# Mutating a nanobody against an antitoxin subunit

The starting design is a 119-residue nanobody (VHH) that has no reliably predicted position on its target, a toxin-antitoxin system antitoxin subunit from Candidatus Acidulodesulfobacterales.

Target sequence: MDDGHELDVNRLKLLNYIEECDRHIVKIKHALSKMENFMPLTLADYRSLSEDDKEHIDQLIFRYSKLQDVMGERLFTSILKNLKENFDNKPFRDLIDRLEKLEIIESANDWDELRKSRNILSHEYSSEENELVMNINTVYEKLVPKIFSIYDKIIFYIENNIKLD

Starting nanobody: EVQLVESGGGLVQPGGSLRLSCAASGFAFNLRGMSWVRQAPGKGLEWVSYISLLGSIINYADSVKGRFTISRDNSKNTLYLQMNSLRAEDTASYYCARDLDYASGEAVWGQGTLVTVSS

The predicted pose of the binder on its target:
Amino acid sequence: MDDGHELDVNRLKLLNYIEECDRHIVKIKHALSKMENFMPLTLADYRSLSEDDKEHIDQLIFRYSKLQDVMGERLFTSILKNLKENFDNKPFRDLIDRLEKLEIIESANDWDELRKSRNILSHEYSSEENELVMNINTVYEKLVPKIFSIYDKIIFYIENNIKLD
Amino acid sequence: EVQLVESGGGLVQPGGSLRLSCAASGFAFNLRGMSWVRQAPGKGLEWVSYISLLGSIINYADSVKGRFTISRDNSKNTLYLQMNSLRAEDTASYYCARDLDYASGEAVWGQGTLVTVSS
Repeated sequence: MDDGHELDVNRLKLLNYIEECDRHIVKIKHALSKMENFMPLTLADYRSLSEDDKEHIDQLIFRYSKLQDVMGERLFTSILKNLKENFDNKPFRDLIDRLEKLEIIESANDWDELRKSRNILSHEYSSEENELVMNINTVYEKLVPKIFSIYDKIIFYIENNIKLD
Repeated sequence: EVQLVESGGGLVQPGGSLRLSCAASGFAFNLRGMSWVRQAPGKGLEWVSYISLLGSIINYADSVKGRFTISRDNSKNTLYLQMNSLRAEDTASYYCARDLDYASGEAVWGQGTLVTVSS
């Protein structure tokens, strides 16, 4: 009886987290399209960018960070709850290892690498411009494609393994 | 196989209305945001409207705000575009598009449905 109600709530939460992720992805893709004509950056190119171009970079970094946060903090546990597995009181490493074992993600260590790179982005205030340019290029060329690949696999898993209708 | 099939286009007078439909199959429609795009004769693609998977986020191009309404019925895997107060400049082929494949960036869209607004 109560299992049916709880599954409805867990299903709705999962769909809401997917919708939030999709919102960030749309904004990421918009920023990427505006940056296409000047990426990859050199320091000289960065110094000559218009304020509009710099705003697109800021949007990319912000939305990438938000996407990673939603995935790690909400989406992953919500997937497992919809498989009737509760990780609320377990270390994050146990959560990510379980996702790997279920083949929802390919590698727990890949997620750890993405998380480390997010921390690098948060230190922007003390970075020299060379380091900032390197970090922008890394997000654009490596981190965004990687998180998109992880997200695609997650959506494929949900489509084939979780009943949402 | 992913398929998007648009219908509901036709010839209509200025000021008239049409309702476009898009039947989706081959993917989890309820897990994807959807868009309408259009291409006027001899012109490039123009984004028209977007709706998120739960319908909580809806956006329109300025050229259609107040006249067009996007909606979806996830139980029927169908996307809609209600077009009111049609103008000659709305003449175009209208395509329903699944939001991009996240890794590849490729859009998926159908063959389109022609809307002609002419007196």

Structures and outcomes here are all computed, so each verdict reflects a modelled interface and not an experiment. Each mutant is built on, and compared with, the working design, meaning the best one so far. Numbering is sequential along each chain, without an antibody scheme, and residues are the nanobody's unless marked as the target's.

## Y102M

Y102M, in CDR3, is computed to be unfavorable. The nanobody's placement is uncertain with either the aromatic ring or the flexible methionine, so no contact explains the drop.

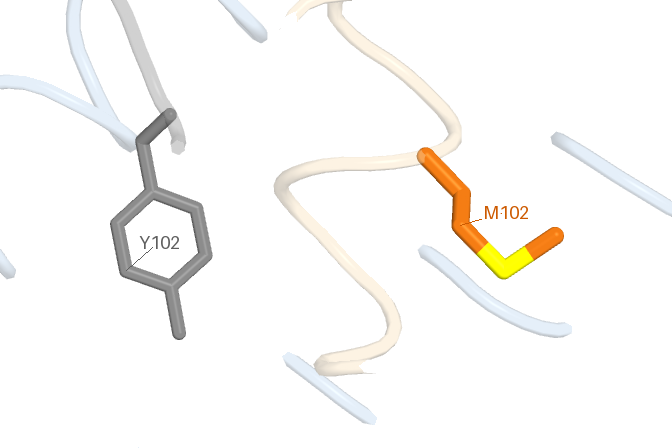
Y102M, with the old binder laid onto the new pose, the old side chain gray and the new one orange; target residues, blue in close-ups, are too distant to draw. Here and below, any dashes link polar atoms that lie close in one sampled model; only those that persist from model to model count as bonds in the text.

## Y102R

Y102R is predicted to be harmless, but no better. The nanobody does take a defined position, where the arginine forms salt bridges with target D22 and D152, makes a backbone hydrogen bond with target K29 and rests against target Y151. These plausible contacts bring no net gain, and Y102 stays.

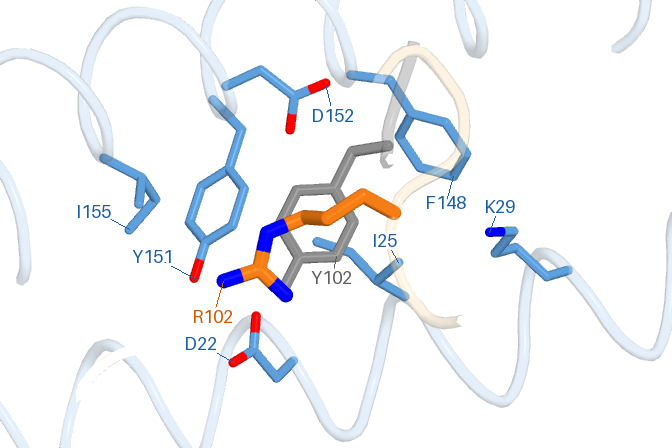
Y102R among target D22, I25, K29, F148, Y151, D152 and I155.

## S56D

In CDR2, S56D is predicted to be harmful. A small hydroxyl gives way to a negative charge, but neither version docks convincingly, which leaves the cause open.

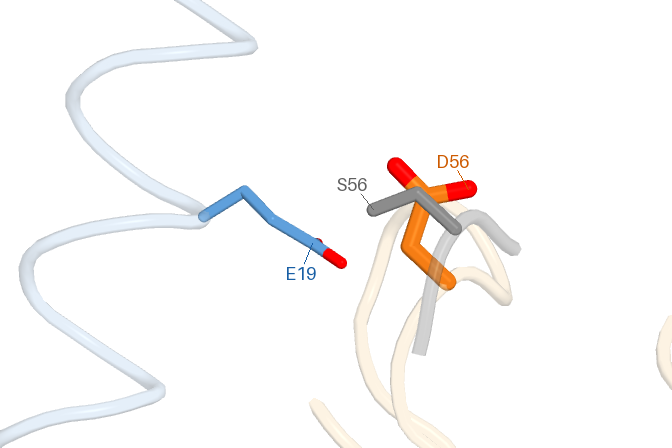
S56D beside target E19.

## Y102F

Y102F is computed to be unfavorable, although it removes only the tyrosine's hydroxyl. With the pose unresolved before and after, the loss cannot be assigned to a particular hydrogen bond.

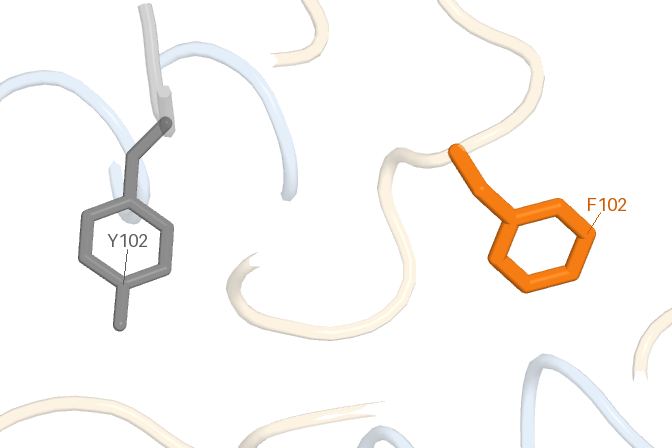
Y102F, with the old binder overlaid on the new pose and no target residue near enough to show.

## L54Y

The prediction for L54Y is harmful. A larger, aromatic side chain replaces leucine in CDR2, and the nanobody still has no dependable orientation from which to read contacts.

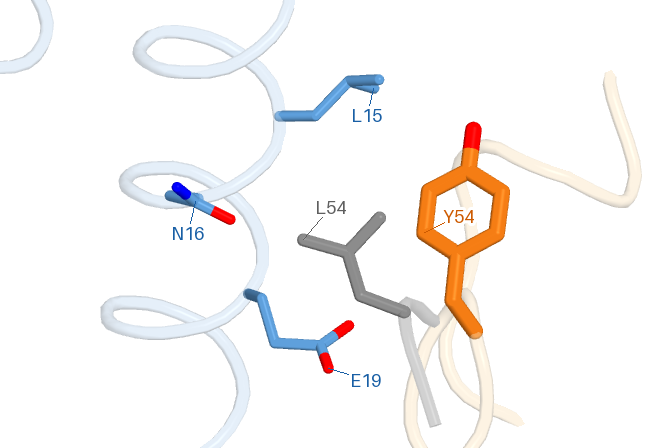
L54Y with target L15, N16 and E19.

## L31E/S52T

Together, L31E and S52T are computed to be unfavorable. One puts a charge in place of a hydrophobic CDR1 residue, and the other adds a methyl group in CDR2. Placement remains uncertain, and neither mutation can be blamed alone.

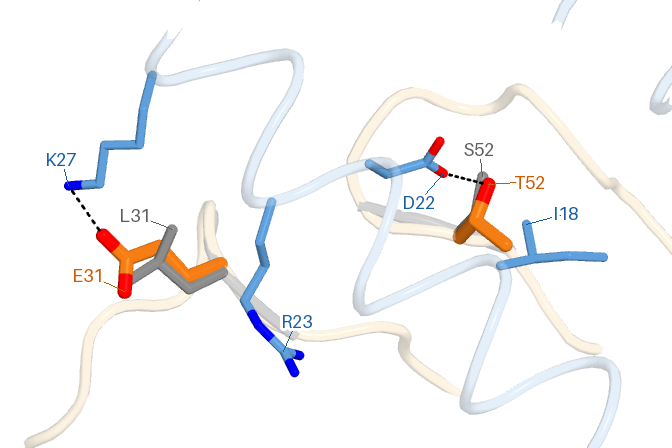
L31E/S52T near target I18, D22, R23 and K27, with the old binder laid onto the new pose.

## D99L

D99L is predicted to be harmful. It exchanges a CDR3 carboxylate for a hydrophobic group of similar shape. The charge may matter here, though neither model is firm enough to identify a partner.

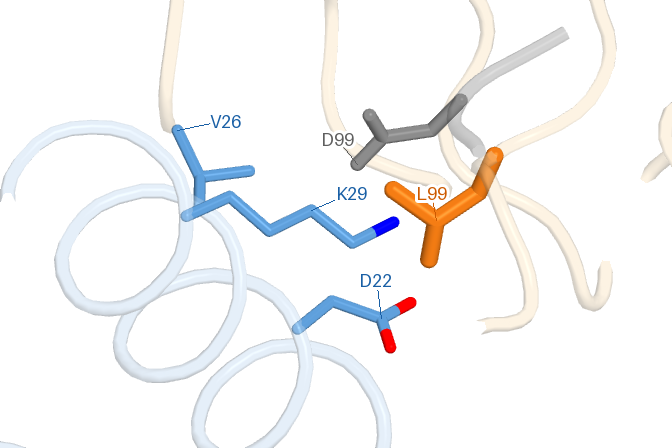
D99L with target D22, V26 and K29.

## R32Q/G55L

The double mutant R32Q/G55L comes out as unfavorable in the computation. CDR1 loses a positive charge while a flexible CDR2 glycine gains bulk. No trustworthy pose emerges, and the effects cannot be separated.

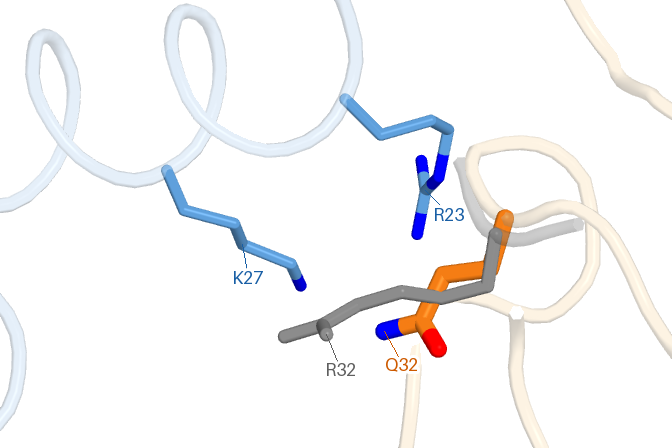
R32Q near target R23 and K27, with the old binder overlaid on the new pose.

## S52E

S52E, which puts a longer, acidic side chain into CDR2, is predicted to be harmful. Docking is unsettled with either residue, so contacts offer no explanation.

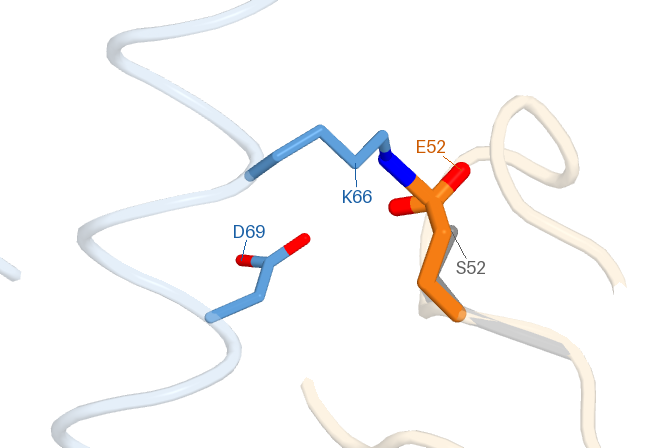
S52E near target K66 and D69, with the old binder laid onto the new pose.

## G55K

G55K is computed to be favorable, and this mutant becomes the working design. The previously unplaced nanobody now adopts a defined pose, with the CDR2 lysine just grazing target E19. A positive charge near that acid may help orient the loop, although so light a contact is at most a partial explanation.

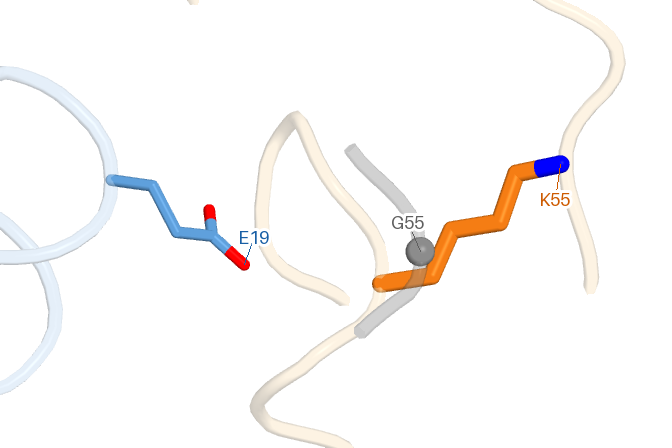
G55K beside target E19.

## D101G

D101G is predicted to be harmless, with no real gain, and is not kept. The CDR3 aspartate only brushes target D152, and glycine makes no lasting contact. Neighboring Y102 and A103 also lose their backbone hydrogen bonds to target D152. Relief from having like charges side by side may be offset by a looser loop.

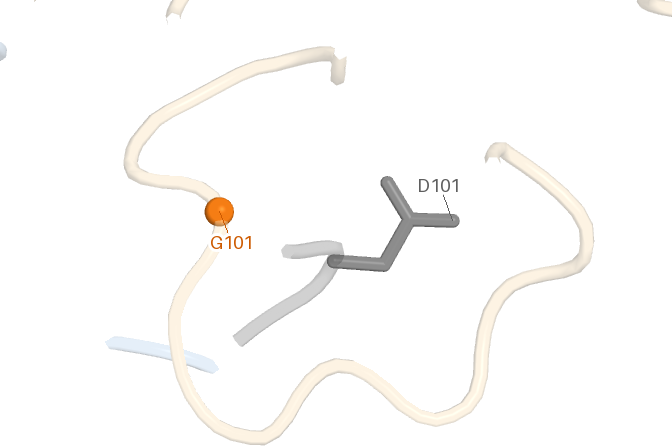
D101G, with the old binder overlaid on the new pose and no target residue within drawing range.

## N30I

In CDR1, N30I is predicted to be helpful and joins G55K in the working design. Asparagine makes only glancing contact with target L15 and L164, whereas isoleucine sits against target L15. A28 also gains a backbone hydrogen bond to target E159. A branched hydrocarbon probably suits this leucine surface better than a polar amide, and may seat the loop more closely.

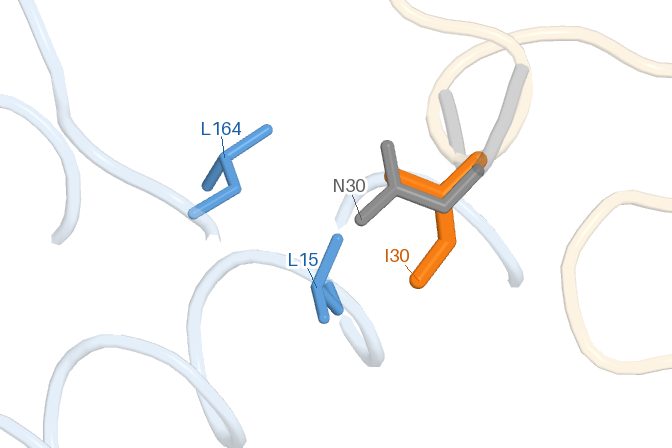
N30I with target L15 and L164.

## F27E/L53R

F27E/L53R is computed to be strongly unfavorable. Beforehand, F27 in CDR1 skims target E159, while L53 in CDR2 nestles against target I18, E19 and D22 and makes a backbone hydrogen bond with that E19. Afterward, the nanobody can no longer be placed reliably. Glutamate may repel target E159, or arginine may fit poorly in the leucine's niche; the pair cannot tell these apart.

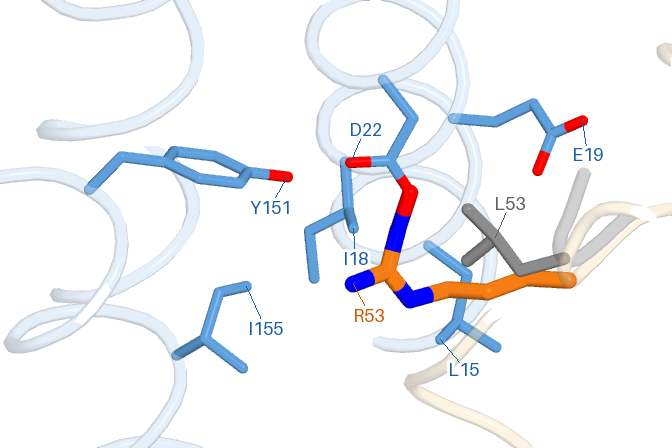
L53R among target L15, I18, E19, D22, Y151 and I155.

## I57T

The computed effect of I57T is about neutral, so I57 stays. This CDR2 isoleucine lies against target R23, which the smaller threonine scarcely reaches. Also lost are the contact of Y50 with target V26, that of L53 with target D22, and the salt bridge from D99 to target K29. The contacts do not explain why this costs so little.

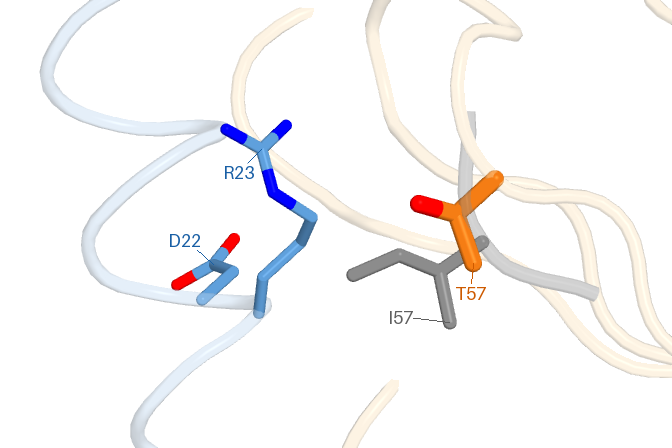
I57T beside target D22 and R23.

## A28T/S104T

A28T/S104T is predicted to be helpful, and both mutations are carried forward. In CDR1, T28 keeps alanine's close contact and backbone hydrogen bond with target E159. Position 104, in CDR3, has no persistent target contact as either residue, and A103 loses its contact with target S149. Nothing here accounts for the gain, and neither threonine can be credited alone.

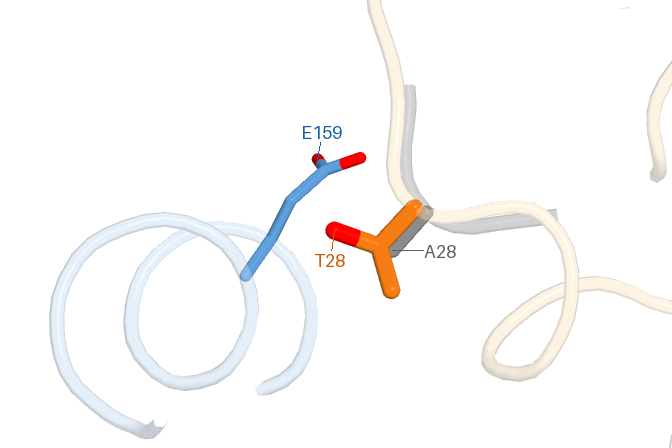
A28T beside target E159.

## D99E

D99E is computed to be favorable and is kept. In the working design, the aspartate sits close to the like charge of target D22, whereas glutamate forms a salt bridge with target K29. Aspartate makes that bridge in an earlier model, so the extra methylene probably just makes the lysine easier to reach while clearing the acid. A need for negative charge would also fit D99L. The gain comes even though L31 loses contact with target I155, and L53 with target D22.

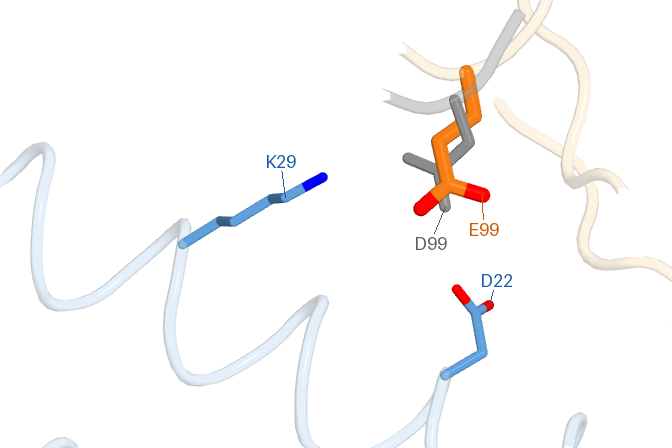
D99E with target D22 and K29.

## A28T/N30I/G55K/D99E/S104T

The best design overall carries these five mutations. It is predicted to be far better than the start, with a confidently modelled interface on a mostly helical surface.

Final nanobody: EVQLVESGGGLVQPGGSLRLSCAASGFTFILRGMSWVRQAPGKGLEWVSYISLLKSIINYADSVKGRFTISRDNSKNTLYLQMNSLRAEDTASYYCARELDYATGEAVWGQGTLVTVSS

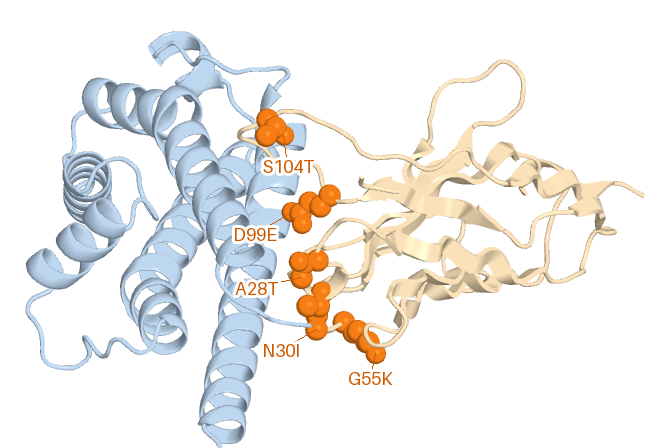
The whole final complex, with the target pale blue, the binder pale orange and side chains that differ from the start as orange spheres.

## What the predictions favor against this target

In CDR2, the predictions favor a loop that surrounds target E19 with hydrogen bonds, through the small hydroxyls of S52 and S56 and backbone bonds along positions 53 to 56. Lysine is favored over glycine at 55. Leucines at 53 and 54 cover target I18 and L15 respectively, while Y50 hydrogen-bonds to target D22. Position 57, beside target R23, tolerates threonine.

In CDR1, hydrophobic side chains suit the surface: I30 meets target L15, and L31 meets target I158 and L164. Target E159 is held by a backbone hydrogen bond with T28 and a salt bridge with R32.

In CDR3, the predictions favor an acid at 99 long enough to reach target K29 comfortably. Y102 lies against target F148 and D152, and arginine is a comparable alternative in the starting design. D101 remains near the like charge of target D152, but glycine there brings no predicted benefit.

The changes to avoid are methionine or phenylalanine at 102, acids at 52 or 56, tyrosine at 54, leucine at 99, and the pairs L31E/S52T and R32Q/G55L, though all are judged only on the poorly placed starting design. The strongest predicted warning is F27E/L53R, which puts charges in place of hydrophobic residues at an established interface.